The starting design is a minibinder of 66 residues that lies against its target, a polyketide cyclase, with one strand paired to a target strand and a helix resting alongside.

Target sequence: MEREQLVMFTVVGVSFSPPDVAFDIVVPRDDSTLFKGYLKVLPAVVDTVDFEGGDYDHPGASRTVKLSDGGSFREEIVRYERPGTTAPDAAGHFDYDVTLFTGILSRIVSEGIARWTYAPGSTGRTHIMWTYGYRPLPGRRFLVKRVIGPLWMQYMRRGMAAALTAVAESRPAEVAPPDES

Starting binder sequence: VKITINPDAPPPPAGAEISEDDDGTWTLRLENRDGNELIRISGLTLDEAFAVAEILFDAIEEYRRR

Predicted structure:
Amino acid sequence: MEREQLVMFTVVGVSFSPPDVAFDIVVPRDDSTLFKGYLKVLPAVVDTVDFEGGDYDHPGASRTVKLSDGGSFREEIVRYERPGTTAPDAAGHFDYDVTLFTGILSRIVSEGIARWTYAPGSTGRTHIMWTYGYRPLPGRRFLVKRVIGPLWMQYMRRGMAAALTAVAESRPAEVAPPDES
Amino acid sequence: VKITINPDAPPPPAGAEISEDDDGTWTLRLENRDGNELIRISGLTLDEAFAVAEILFDAIEEYRRR
């Protein structure tokens, strides 16, 4: 997919947990728990269906994501690597391509990409980088970049916050709780 | 902007979110597990945002170990 023709958005999260923990909590998580919509303008994820290519954990596996506004899109994994698989400090990767938009998005964009990295920071905490790109339909680039983009950025920020919260809630209590006395 | 870590307070920080602004600089936000913003620092480079996040996390973990 030609990146030069995409409108790109990036959000980064820093988690207290190491990369393998963050990856194993976030990547398999039900997207409906992470992406709850924004300002009634951007729809929530409500379901994932029609899995093809086996378990959704390797390149070539695909599924349909359903949205609260009745729209949908198809996701196909192009890279799936747990942290530390290729080398002890290697980043984790969860990359997928997005096609077959229906609903409102189908009138604005033709395809997209999502790229997630789970990299160890200098202290062993995780830097989660989430990059999303949309290919605008002809004549829609300004709309995507300048009108939809700010809303989409907030949608991504909220999704990242939910992911960081999910990871934090999975941590043992010795990191977090106030004293109960 | 100020970080407050209260031993009697509600849930601890979930992590830090770092996002790019229109002017090409980055904003770091530290949020608690309820989604309330505890601190916001703007005008950073991405490398600066990572460094600041690590410093904040070290301070938070050190405070809780005391």

Nothing here has been measured: structures and outcomes alike are computed predictions.

In the binder's second strand, A16 and I18 form backbone hydrogen bonds with target V14 and V12, respectively, while E17 makes a salt bridge to R157 on a target helix. The binder's helix sets F50, A53, F57 and I60 against a largely nonpolar stretch from target V12 to F16, and its acidic E54, D58 and E61 gather around target R125. Each trial modifies the best design so far, called the reference, which at first is the starting design.

Under I18N and R33N, the replacements of the first trial, the predicted affinity of this binder moves downward. In the reference, binder I18 lies against target V12, and the loop residue R33 reaches target T165, A168 and E169. The variant cannot be placed reliably. Asparagine is more polar than isoleucine and shorter than arginine, so either change could be responsible, and neither is kept.

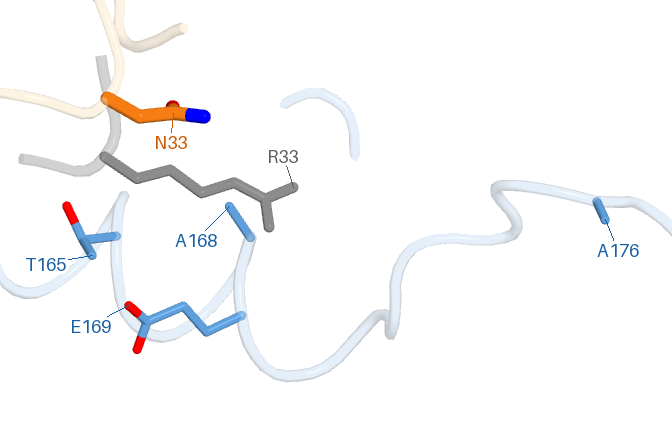
R33N near target T165, A168 and E169, with the old side chain in gray, the new one in orange and target residues in blue. These views use one predicted model apiece and draw its polar contacts as dashes; some don't hold up in repeat predictions, and the text doesn't count them.

In the A16F variant, the binder's modelled hold on the target is weaker. Binder A16 pairs with target V14 through its backbone, which phenylalanine could in principle also do, yet no dependable arrangement of the complex emerges. A plausible reading is that the ring lacks room where the strands meet.

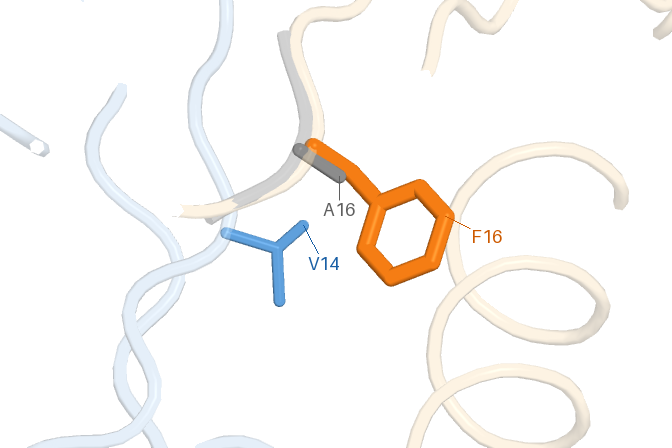
A16F beside target V14.

The complex formed by the target and the binder bearing R29A is predicted to be looser than with the reference. R29, in the binder's third strand, rests against target R157 despite their shared positive charge. Alanine gives up that contact, binder R40 now comes near the same target arginine, and binder F57 and I60 lose touch with target S15 and F16, respectively. The packing of R29 may be worth more than its repulsion costs.

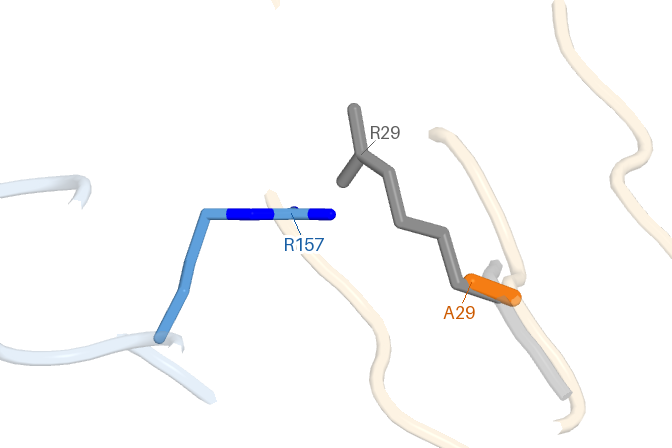
R29A beside target R157.

The bottom line on E17F with R29Q is poorer predicted binding. Binder F17 exchanges the salt bridge to target R157 for nonpolar contact with M160, A161 and L164 on the same helix, while binder Q29 hydrogen bonds to R157. Both interactions look reasonable, but they may not repay the lost ion pair and arginine packing. Binder F57 also parts from target S15.

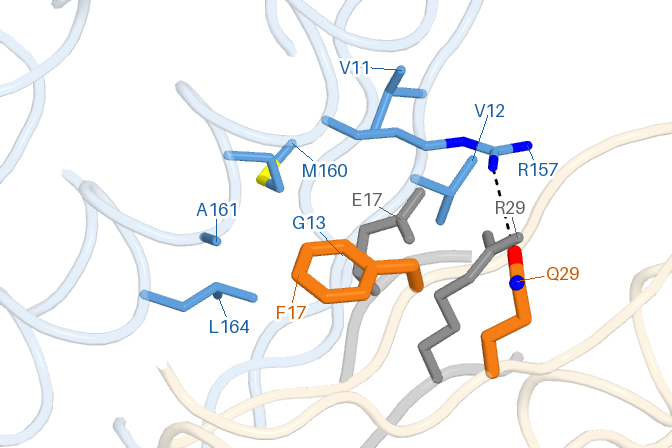
E17F and R29Q with target R157, M160, A161 and L164.

The computed outcome of A16V with R33A for engagement of the target is a loss. Valine adds a branched side chain where the binder pairs with target V14, and alanine cannot reproduce the hydrogen bond from binder R33 to the backbone of target A168. The variant's position on the target is uncertain, and the two effects cannot be separated.

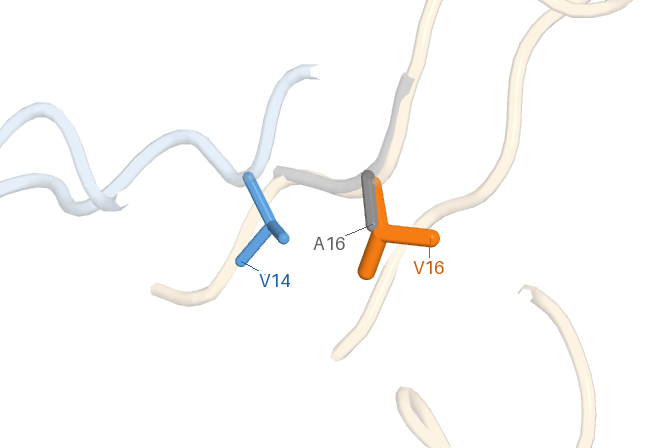
A16V beside target V14.

With R29D in place, predicted binding falls. Reversing the charge beside target R157 might be expected to create a salt bridge, but binder D29 makes no lasting contact with the target. Binder E17 gains contact with target M160 and A161, without rescuing the result. Like alanine, aspartate may simply be too short to stand in for arginine here.

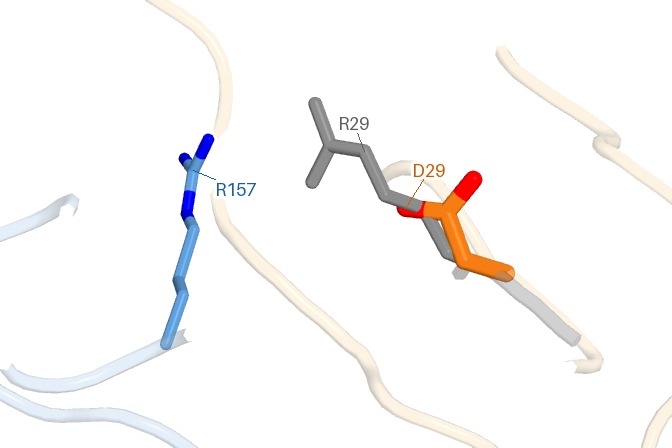
R29D beside target R157.

Under I18W and L46W, the computed affinity moves sharply downward. In the reference, binder I18 fits against target V12, whereas L46, in the binder's helix, has no regular partner on the target. With both tryptophans present, no well-defined complex is found. Their bulk could obstruct strand pairing or disturb the binder's own fold.

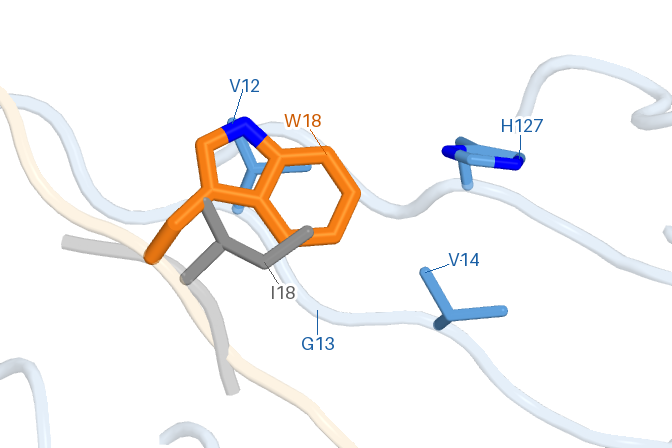
I18W among target V12, G13, V14 and H127.

In the variant carrying E17M and E61Q, the binder's predicted hold is essentially unchanged. Binder M17 loses the salt bridge but lies along target R157, M160 and A161. Binder Q61 stays against target F16 and hydrogen bonds to target R125, replacing salt bridges to R125 and R171. Long neutral side chains appear tolerable here, although opposing effects could be cancelling. The starting design remains the reference.

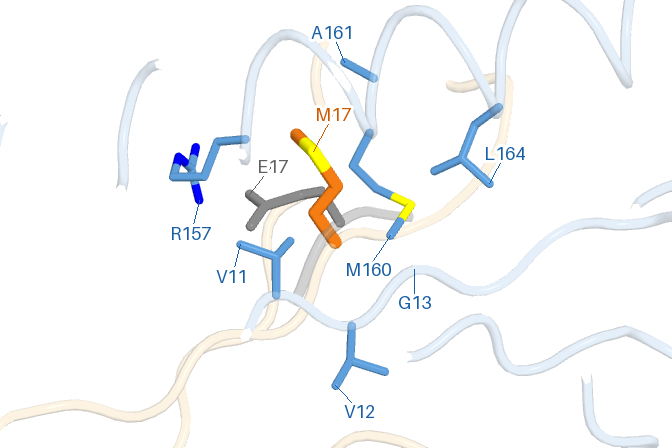
E17M with target R157, M160, A161 and L164.

The complex formed with the binder bearing G35Q is predicted to be far tighter than with the reference. Glycine in this binder loop offers the target no consistent contact, whereas glutamine reaches A161 on the target helix. Binder E17 also trades its packing against target R157 for contact with A161, including a hydrogen bond to that residue's backbone. The gain plausibly comes from covering unused helix surface, perhaps helped by a less flexible loop. G35Q is carried forward into the new reference.

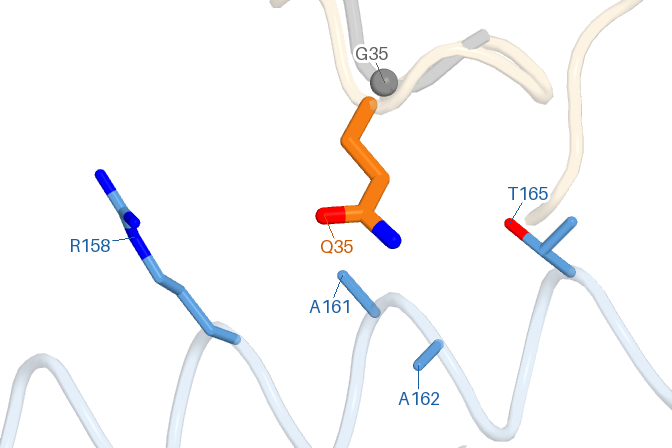
G35Q facing target R158, A161, A162 and T165.

For A16L, the bottom line is much poorer predicted binding. The reference has a backbone hydrogen bond between binder A16 and target V14, while the variant has no trustworthy placement at all. Leucine is nonpolar like alanine, so size is the likelier difficulty, in keeping with the phenylalanine and valine variants.

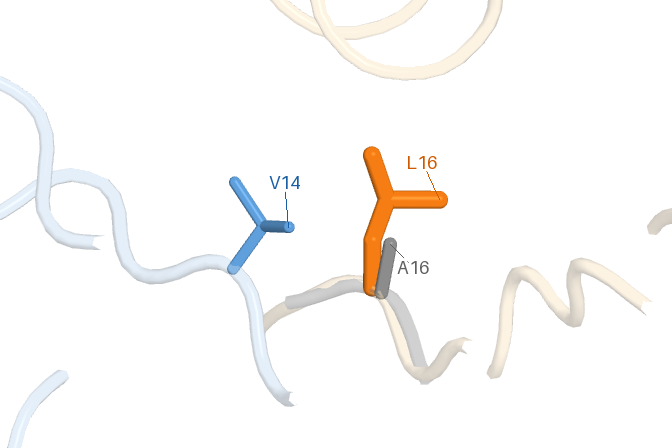
A16L beside target V14.

The modelled outcome of I60L with R64L is a loss of engagement. In the binder's helix, I60 touches target F16, and R64 sits near the similarly charged target R171. Neither leucine keeps a settled contact with the target. Any relief of repulsion may be outweighed by the lost packing on F16, though the trial does not isolate either replacement.

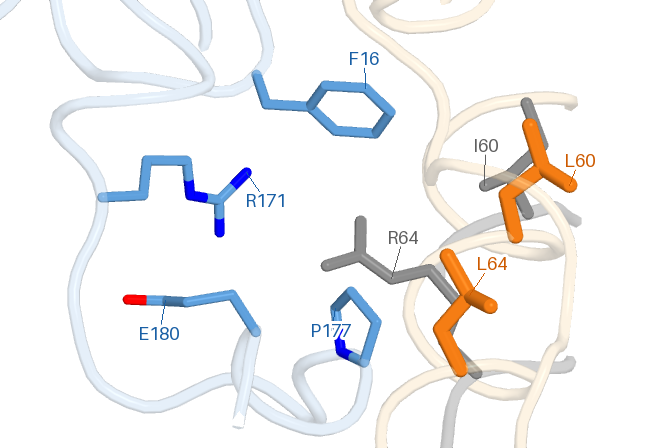
I60L and R64L with target F16, R171, P177 and E180.

With P7L and F50A in place, predicted binding rises. Binder position 7, in a loop, has no persistent target contact before or after. Binder F50 lies against target V12, V14 and H127, whereas alanine only grazes H127. Elsewhere, binder W26 meets target T10, binder S19 and E17 settle against target R157, E17 leaves target A161, and binder R64 is no longer close to target R171. Removing the ring may let the binder seat itself differently, but losing the proline could also contribute. Both replacements join G35Q in the reference.

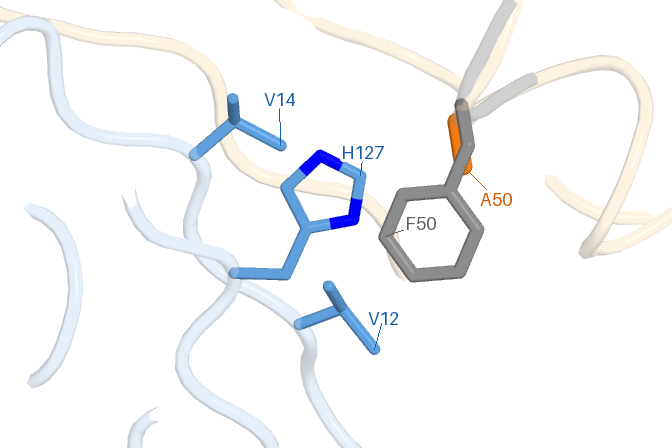
F50A with target V12, V14 and H127.

Under I55L, the expected affinity does not move appreciably. Neither side chain at this position in the binder's helix maintains contact with the target, and an exchange between nonpolar residues of equal size presumably leaves the interface as it is. The replacement is not retained.

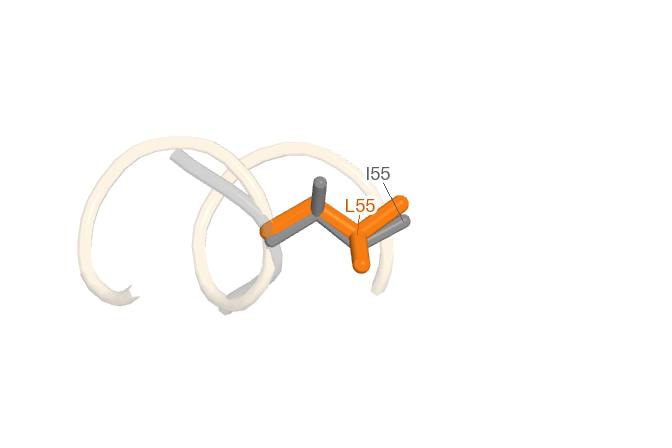
I55L, with no target residue near enough to be drawn.

In the N36E variant, the binder's computed hold is about the same. This loop position follows binder Q35, but neither asparagine nor glutamate engages the target steadily. Binder E54 exchanges its contacts with target S122 for a hydrogen bond to target T123, apparently an even trade. The reference keeps N36.

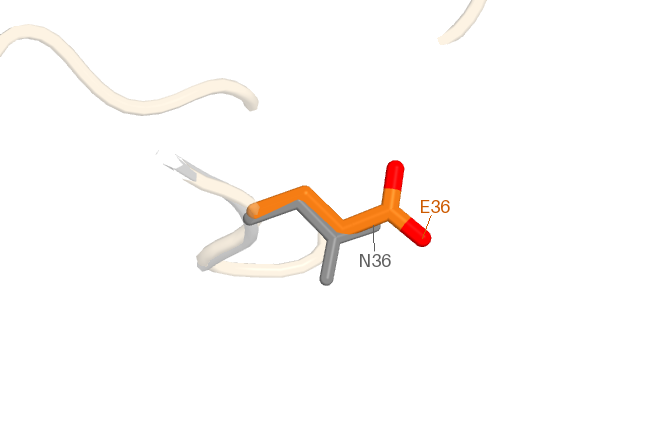
N36E, with no target residue within drawing distance.

The complex with the binder bearing A16Y and E17D is predicted to be far looser than with the reference. Tyrosine puts a large ring at the pairing with target V14, and aspartate shortens the side chain that bridges to target R157. No reliable binding geometry results. Crowding at binder position 16 would agree with the earlier trials, although aspartate may share the blame.

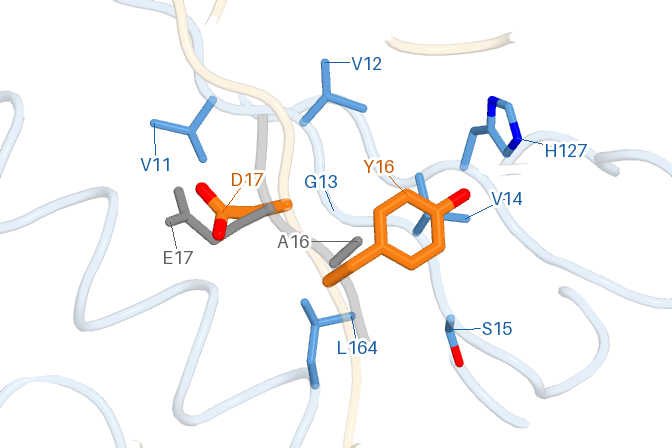
A16Y and E17D laid onto the earlier design's pose, near target V11 through S15, H127 and L164.

The bottom line on E17D with I18G is weaker modelled binding. Binder D17 only brushes the target and forms no salt bridge with its R157. Binder G18 keeps the backbone hydrogen bond to target V12 but has no side chain to cover it, and binder W26 and L46 now contact that valine. Shorter reach, lost packing and glycine's flexibility in a strand could each contribute.

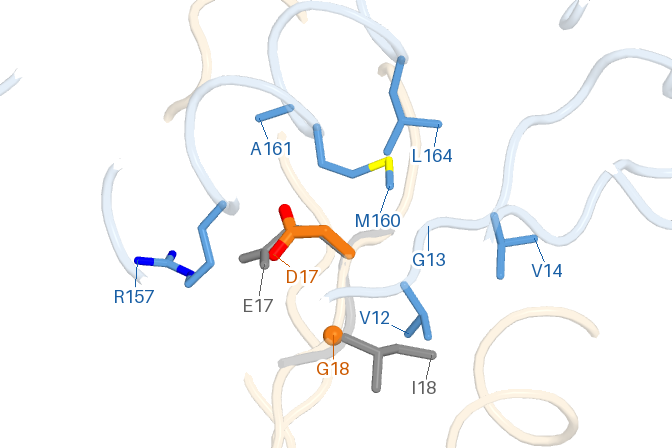
E17D and I18G with target V12, G13, V14, R157 and A161.

For Q35G with E61D, the predicted outcome is a loss of engagement. Returning binder position 35 to glycine removes the contact with target A161. Binder D61 preserves both the packing on target F16 and the salt bridge to target R125, while binder E54 loses a hydrogen bond to target S122. Given the effect of G35Q alone, the reversal is the likelier cause, but a cost from aspartate is not excluded.

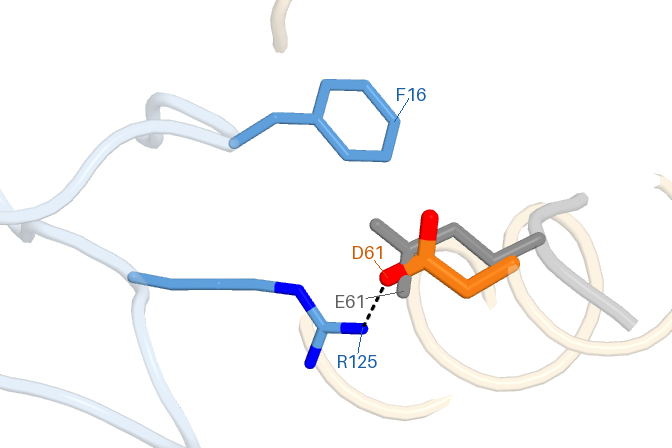
E61D beside target F16 and R125.

With E17Y and E20F in place, computed binding falls steeply. In the reference, binder E17 pairs with target R157, and binder E20 lightly touches target T10 and M153. The variant's placement is too uncertain for new contacts to be described. Exchanging these acids for aromatic rings may both crowd the pairing strand and weaken its attraction to the target arginine.

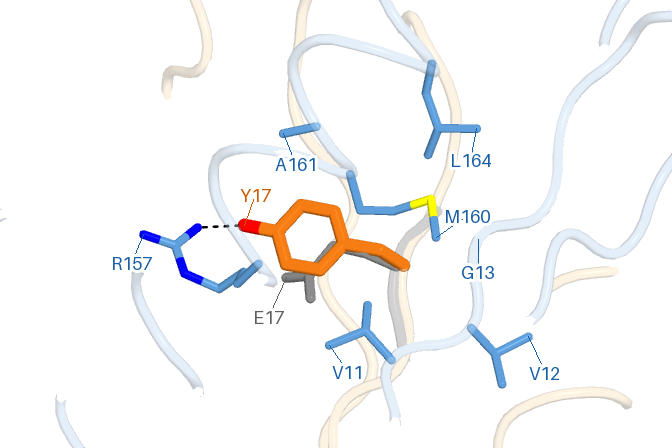
E17Y with target V11, V12, G13, R157, M160, A161 and L164.

The best design overall carries P7L, G35Q and F50A. It is predicted to bind far better than the starting design, and its interface is modelled with confidence.

Final binder sequence: VKITINLDAPPPPAGAEISEDDDGTWTLRLENRDQNELIRISGLTLDEAAAVAEILFDAIEEYRRR

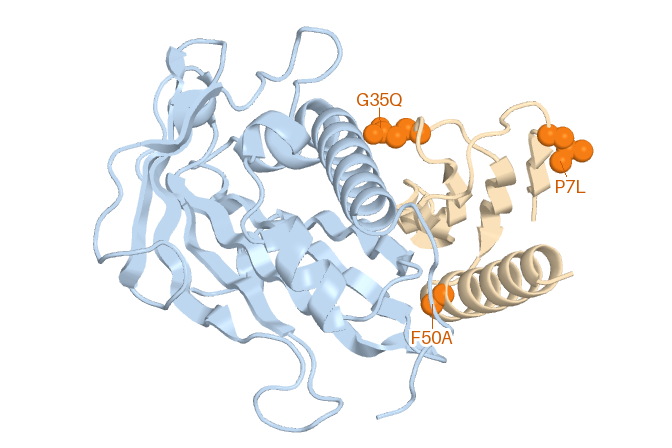
The whole final complex, with the target in pale blue, the binder in pale orange and the side chains that differ from the start as orange spheres.

Against this target, the predictions favor a binder strand that pairs with target V12 and V14, with a small alanine at binder position 16 and an isoleucine at 18 to cover V12. Along the target helix, they favor glutamine at binder position 35, reaching target A161, the clearest gain from a single replacement. Target R157 is met by salt bridges from binder E17 and E31 and by packing from S19 and R29. Methionine at 17 appears tolerable, although it is tested only together with E61Q.

On the binder's helix, the favored arrangement keeps nonpolar A53, F57 and I60 over the stretch from target V14 to F16, and acidic E54, D58 and E61 around target R125, though several of these positions are never varied. Alanine is preferred to phenylalanine at binder position 50, at least alongside P7L. The predictions argue against enlarging binder position 16, loading the pairing strand with aromatic rings, shortening the side chains at 17 and 18 together, and removing R29 merely because it lies beside a like charge.